Q: The target is the PTS system IIB component, L-Asc family, from the Terrabacteria group.

Target sequence: MLKILMVCGAGLGSSFACQMSVESVLKELNVSAILDHADISSVGGSNADIIISAKNFEPQVKRYNTDATVIFLNGLVDKREIKEKLIPVLKEKGEL

Starting minibinder: DNFSPGDRRRFKQLYREITELAAEIERLFDEGDPGKIPYIFRLLDEHQDKAYEYLMISHAGGDDESAKGQKVTNLVDKMVKIRAKLEN

This is the structural model for those sequences.
Amino acid sequence: MLKILMVCGAGLGSSFACQMSVESVLKELNVSAILDHADISSVGGSNADIIISAKNFEPQVKRYNTDATVIFLNGLVDKREIKEKLIPVLKEKGEL
Amino acid sequence: DNFSPGDRRRFKQLYREITELAAEIERLFDEGDPGKIPYIFRLLDEHQDKAYEYLMISHAGGDDESAKGQKVTNLVDKMVKIRAKLEN
């Protein structure tokens, strides 16, 4: 089961808002995953398979080294964008 | 509906505070006074904390799809964009 971590440089409120939107998309896709949210400082120590963050904070995220696939969103709660960007990654990882 | 009476009162209070904070942040941002930027960051932090609590209560109660919940998530996204603009 894949582990997906939501991070945002603005705080946990936006990270959790994103997590809720991702959860909704995964339900629509009938995909199970372990979802979590954290401060952006958690990227470097993360064992996630996928990291999702806001495009506005891409430079901050990219300072960390990670083996995770990183997805940047223009809209943290935009389910259409989330689905468009998440589906190819899920297929690559064998979940779709 | 999984809300306790105490959760419902806190939920209503949080929604009011979240929307009022967002409006004040937007007003101050549009005003464009550099002297207000540290204050705007303090309000943005407060907004994040209240939105987090609101969304945790909403999610625990199974209310993720409500009109008010969608409003809160949309405001959070907007506040993230304001913060990013102020940091650049």

A: All structures and shifts in binding described here are predictions, not measurements.

Q: What does V80A do to the binder?

A: Predicted binding is essentially unchanged, so the starting sequence remains the working design. Val80, in helix 3, rests against the target's Cys8, Ala10 and Phe57, which alanine only grazes. The binder's Ala84 picks up Phe57, perhaps compensating, while its Gln48 loses a hydrogen bond to target Ser14.

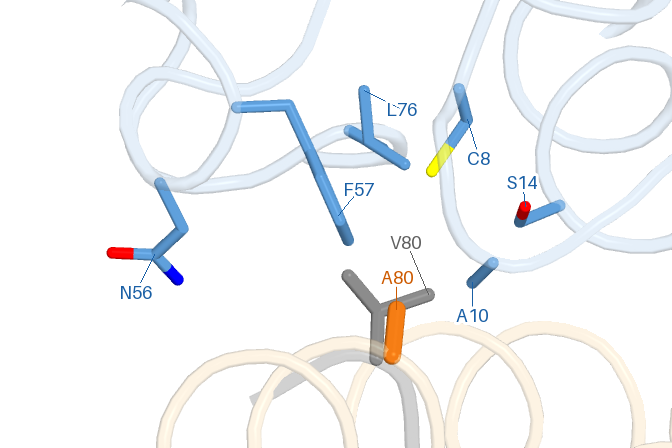
V80A, with the old side chain in gray, the new one in orange and target residues, including Cys8, Ala10 and Phe57, in blue. In every panel, a dashed line is a polar contact in that particular model; a bond that most other predictions lack is treated as absent in the text.

Q: How about Y52S/L55V?

A: Predicted binding is far weaker. In helix 2, Tyr52 lies against the target's Leu12, Gly13 and Phe16 and hydrogen-bonds to His37, while Leu55 covers target Phe16, Ala17 and Met20. The mutant cannot be placed reliably on the target. Shrinking both side chains probably removes much of the hydrophobic contact, though their shares cannot be separated.

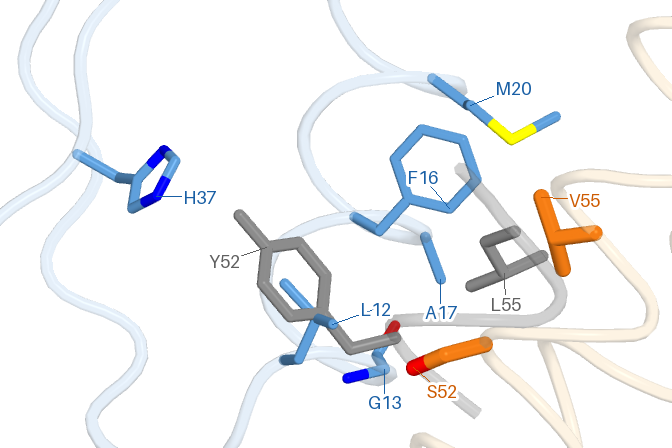
Y52S/L55V beside the target's Leu12, Phe16, Met20 and His37.

Q: And D77I?

A: This mutant ranks much lower. Asp77, in helix 3, hydrogen-bonds to the backbone of target Leu76, and with isoleucine no convincing bound arrangement emerges. A hydrocarbon side chain cannot accept that bond, so it may leave a backbone group without a partner.

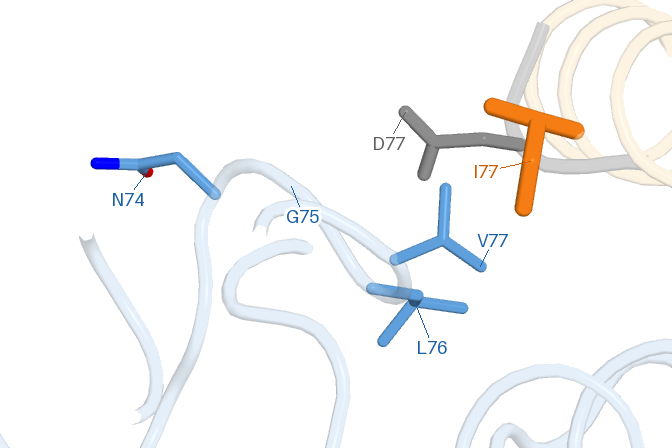
D77I with the target's Asn74, Gly75, Leu76 and Val77.

Q: What happens with T73L?

A: Predicted binding is improved, and T73L enters the working design. Thr73, in helix 3, touches target Val77. Leucine keeps that contact and extends to target Ala17, while the binder's His59 gains contact with target Met20. A longer, nonpolar side chain seems to suit this hydrophobic patch.

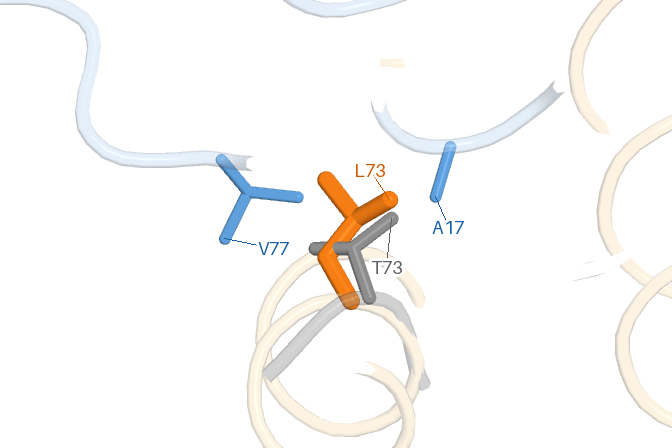
T73L with the target's Ala17 and Val77.

Q: What does D77F do on that background?

A: It is predicted to be very harmful. The complex no longer takes on a dependable geometry, and phenylalanine cannot replace aspartate's hydrogen bond to the target's Leu76 backbone. Together with the isoleucine result, this suggests that hydrophobic bulk is a poor substitute for a small polar acceptor here.

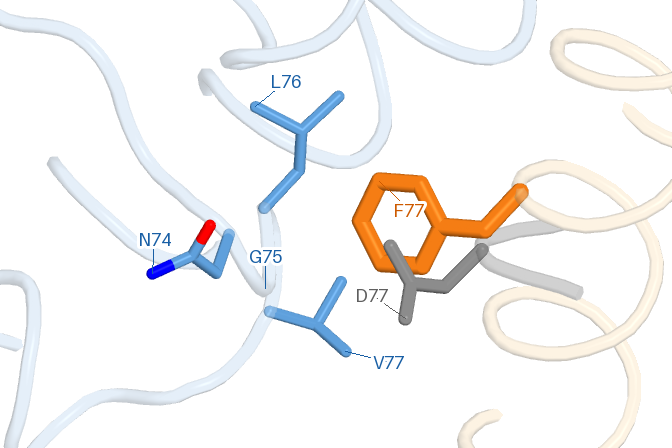
D77F beside the target loop from Asn74 to Val77.

Q: How does M56W fare?

A: It ranks lower, so Met56 stays. Both side chains touch target Phe16 from helix 2, but the mutant loses the contact between binder Asp64 and target Met20. The bulky ring finds no new partner and may disturb the fit nearby.

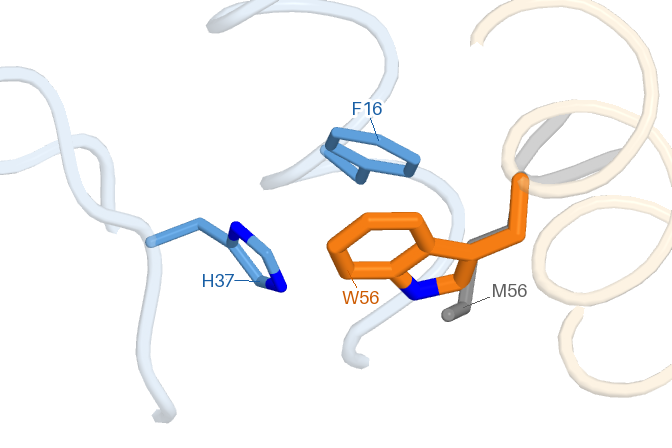
M56W with the target's Phe16 and His37.

Q: What about Q48R/V76I?

A: Predicted binding is greatly reduced. Gln48, in helix 2, nestles against the target's Ala10, Gly11 and Gly13 and hydrogen-bonds to Gly13 and Ser14. Val76, in helix 3, touches that same serine. The mutant has no trustworthy docked structure. Crowding around Ser14 or an unsuitable positive charge could be responsible, but neither change is isolated.

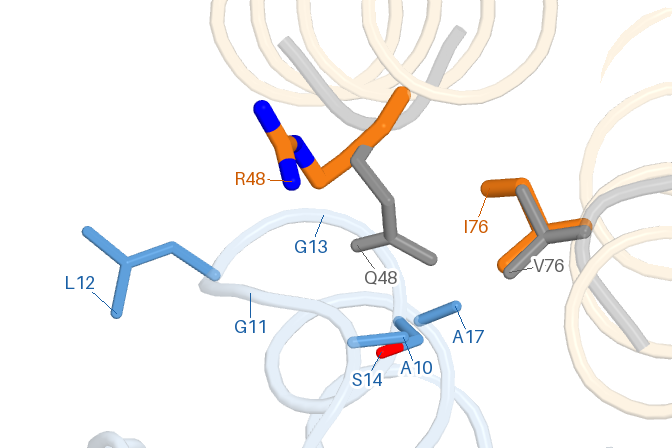
Q48R/V76I with target residues Ala10 through Ser14 and Ala17.

Q: And E65N/N74L?

A: The pair is predicted to be harmless, but it brings no gain and is not kept. Glu65, in a binder loop, forms a salt bridge with target Lys79, whereas asparagine has no lasting partner. Position 74, in helix 3, only brushes target Val77 either way. Contacts from binder Asp64 to target Met20 and binder Val80 to target Phe57 also disappear. The salt bridge appears dispensable, at least in this pairing.

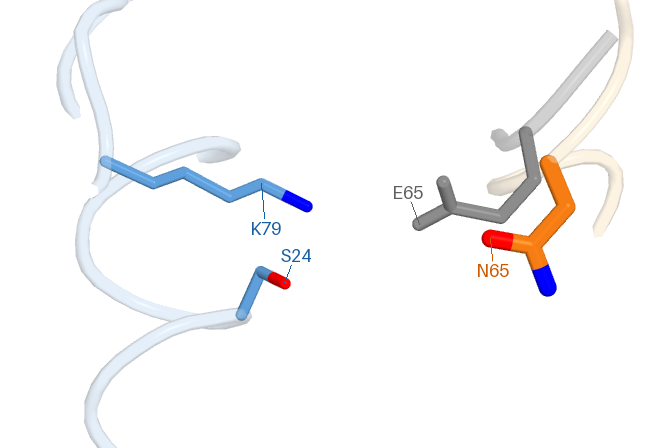
E65N with the target's Ser24 and Lys79.

Q: What does D64T do?

A: Predicted binding is stronger, and the working design now carries D64T/T73L. Asp64, in the binder loop, leans on target Met20, while threonine makes no consistent contact in this mutant. The contacts do not explain the gain.

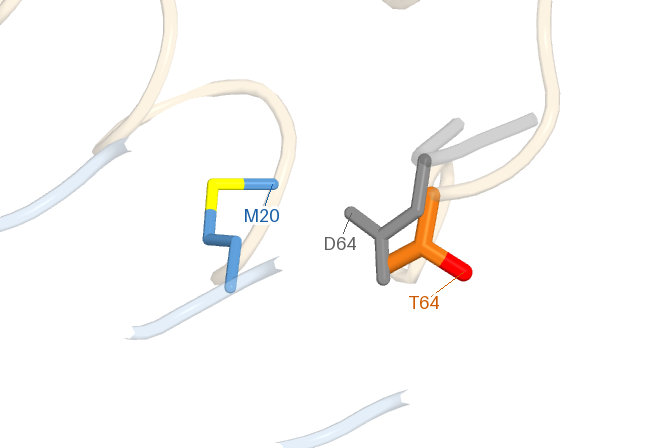
D64T with the target's Met20.

Q: How about H59S?

A: Predicted binding is reduced. In the working design, His59 of helix 2 touches the target's Phe16 and Met20 and hydrogen-bonds to Glu23. Serine retains only Phe16, probably because it is too short to span both the hydrophobic surface and the acidic side chain beyond.

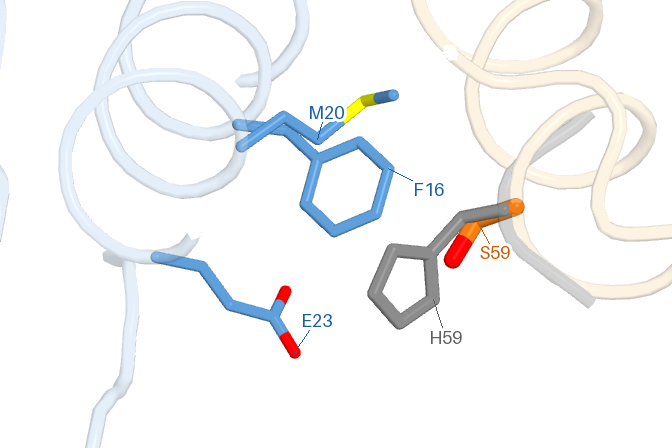
H59S with the target's Phe16, Met20 and Glu23.

Q: What is the effect of Y52W?

A: The mutant ranks far lower. Like tyrosine, tryptophan meets the target's Leu12, Gly13 and Phe16 and hydrogen-bonds to His37, but it no longer sits snugly against that histidine. This modest difference hardly accounts for so large a drop, although the site may depend on tyrosine's particular shape.

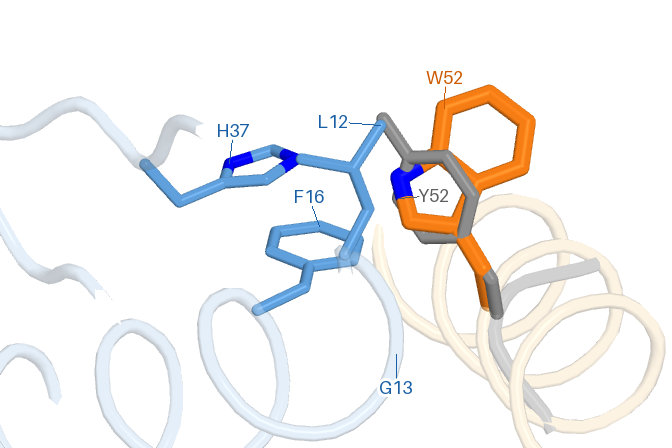
Y52W with the target's Leu12, Gly13, Phe16 and His37.

Q: And L73T/V80A?

A: Together they are predicted to be very harmful. Back as threonine, binder position 73 keeps target Ala17 but loses Val77. Alanine at 80 trades valine's firm contacts with target Cys8, Phe57 and Leu76 for glancing ones around that patch. The earlier single changes point toward the loss of Leu73, though trimming both helix 3 side chains may add to the cost.

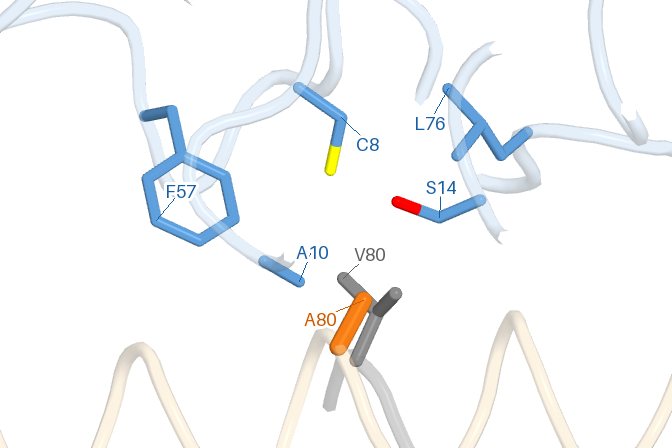
V80A with the target's Cys8, Ala10, Ser14, Phe57 and Leu76.

Q: What comes of Y52W/E65W?

A: Predicted binding is much weaker. Trp52 keeps a hydrogen bond to target His37 but loses close packing with both it and Phe16. Trp65 gives up the salt bridge to target Lys79 and lies along the target helix at Met20, Ser21 and Ser24. Y52W alone could account for the drop, and the added surface does not rescue it.

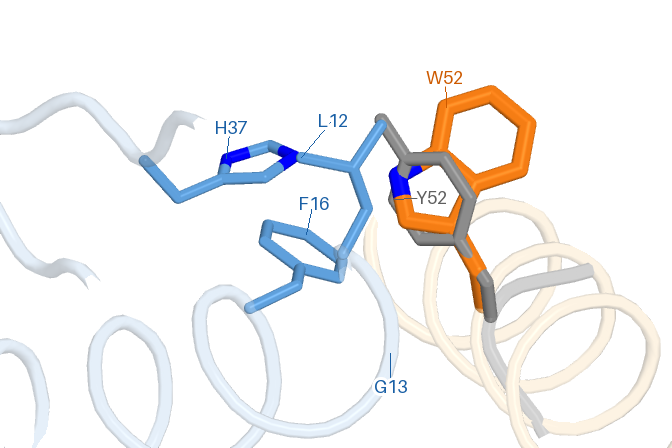
Y52W beside target residues Leu12, Gly13, Phe16 and His37.

Q: How does L55Q compare?

A: It ranks far below the working design. Glutamine still touches the target's Phe16, Ala17 and Met20 and adds a hydrogen bond to the Gly13 backbone. The binder's Gln48 loses its own bond to Gly13 and its packing against target Ala10, bonding instead to the Ala10 and Gly11 backbone, and binder Asp77 gains contact with target Val77. Burying a polar amide on a hydrophobic patch probably costs more than the new bonds return.

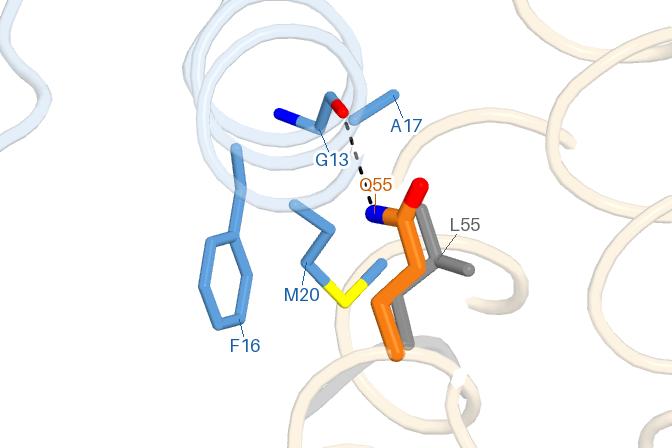
L55Q with the target's Gly13, Phe16, Ala17 and Met20.

Q: What about Q48H/V80L?

A: Predicted binding is sharply reduced. His48 keeps the hydrogen bond to the target's Gly13 backbone but lacks glutamine's bonds to Ser14. Leu80 holds target Cys8 and Phe57 but loses Leu76, and the binder's Arg83 and Ala84 part from target Ala10 and Asn56. The end of helix 3 may be displaced, though neither change can be singled out.

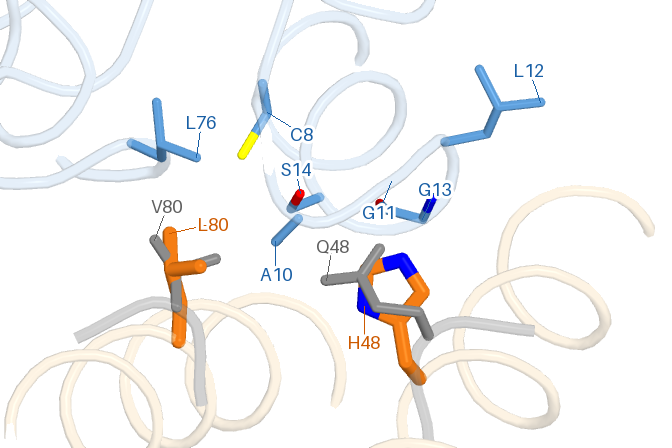
Q48H/V80L with target residues including Cys8, Gly13, Ser14 and Leu76.

Q: And D1S/G69V?

A: This mutant ranks higher, so both changes join the working design. Binder position 1 has no regular target contact as either aspartate or serine. Gly69, in helix 3, has none either, while valine just reaches target Met20. Meanwhile binder Val80 loses target Phe57. Replacing a flexible glycine might steady the helix, but the contacts explain little and neither change can be credited alone.

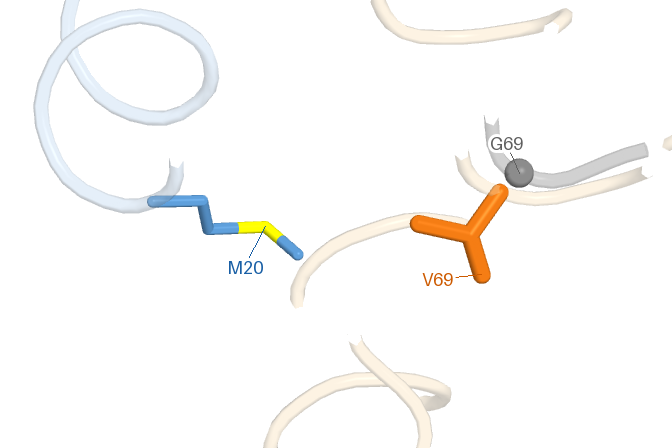
G69V with the target's Met20.

Q: What does Q48M/D63L do?

A: Predicted binding is about the same, and the pair is not carried forward. Met48 fits against the target's Ala10, Gly11, Gly13 and Ser14 without any of glutamine's hydrogen bonds. In the binder loop, Leu63 loses aspartate's faint contact with target Met20. A flexible side chain at 48 may make up in fit what it loses in bonding, unless D63L masks a cost.

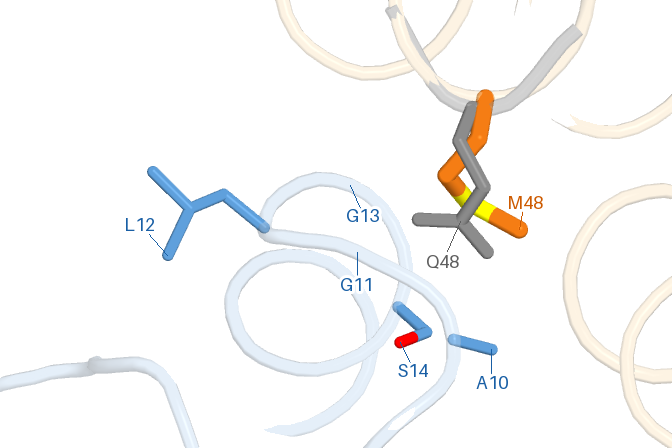
Q48M with target residues Ala10 through Ser14.

Q: How about V80M?

A: It is predicted to be harmless without being helpful, so Val80 stays. Valine now touches only target Leu76, whereas methionine also reaches Ala10, Ala54, Asn56 and Phe57. The binder's Lys81 gains a hydrogen bond to the target's Asn74 backbone as well. The wider contact brings no advantage, possibly because holding a flexible methionine in place has its own cost.

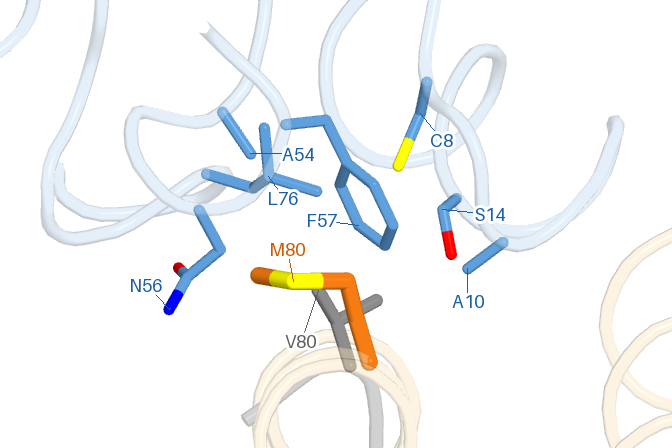
V80M with target residues including Ala10, Ala54, Asn56, Phe57 and Leu76.

Q: And Q48D?

A: Predicted binding is effectively unchanged, and Gln48 is retained. Aspartate loses contact with target Ala10 and the bond to the Ser14 side chain, but hydrogen-bonds to the backbone of target Leu12, Gly13 and Ser14. Backbone NH groups at the start of a helix generally suit a carboxylate, which may explain the even trade.

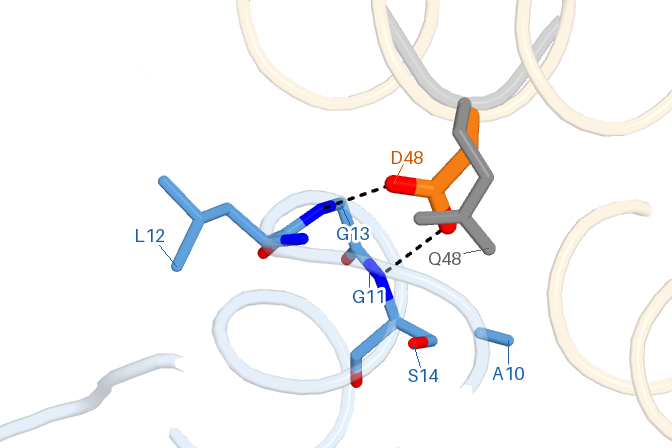
Q48D beside the target's Ala10, Gly11, Leu12, Gly13 and Ser14.

Q: Which design is best overall?

A: The working design carrying D1S/D64T/G69V/T73L, whose predicted binding is far stronger than that of the start.

Its sequence: SNFSPGDRRRFKQLYREITELAAEIERLFDEGDPGKIPYIFRLLDEHQDKAYEYLMISHAGGDTESAKVQKVLNLVDKMVKIRAKLEN

Its interface is modelled with confidence. Leu73 touches the target's Ala17, Met20 and Val77, and in this complex Thr64 also rests against target Met20.

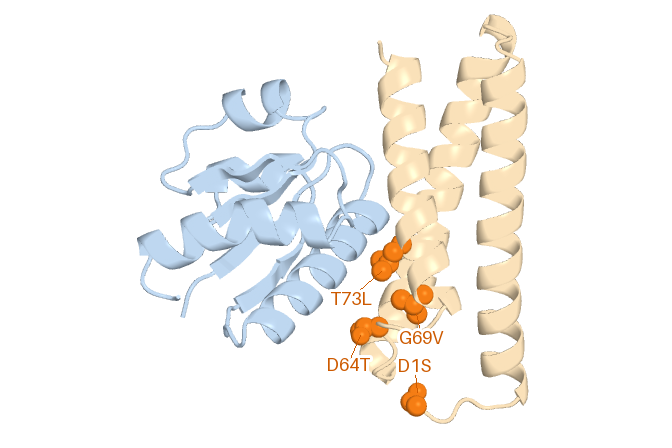
The whole final complex, with the target in pale blue, the binder in pale orange and the side chains that differ from the start as orange spheres.

Q: What does this target want from a binder?

A: The predictions favor well-fitted hydrophobic cover for the target helix bearing Phe16, Ala17 and Met20. On the binder, that means leucine at 55 and 73 and methionine at 56. They also favor particular hydrogen-bonding side chains around that patch: Tyr52 for target His37, His59 for target Glu23 and Asp77 for the target's Leu76 backbone. Thr64 and the Ser1/Val69 pair are favored too, for less clear reasons.

Binder position 48 accepts glutamine or aspartate against the target backbone near Gly13, and methionine when paired with D63L. Position 80 tolerates alanine or methionine as single changes, with no advantage over valine.

The predictions argue against hydrophobic replacements for Asp77, tryptophan at 52 or 56, glutamine at 55 and serine at 59. They also disfavor shrinking 52 and 55, or 73 and 80, together, and arginine and histidine at 48 appear only in pairs that rank far lower. Overall, matching the shape and polarity of each site seems to matter more to predicted binding than adding contacts.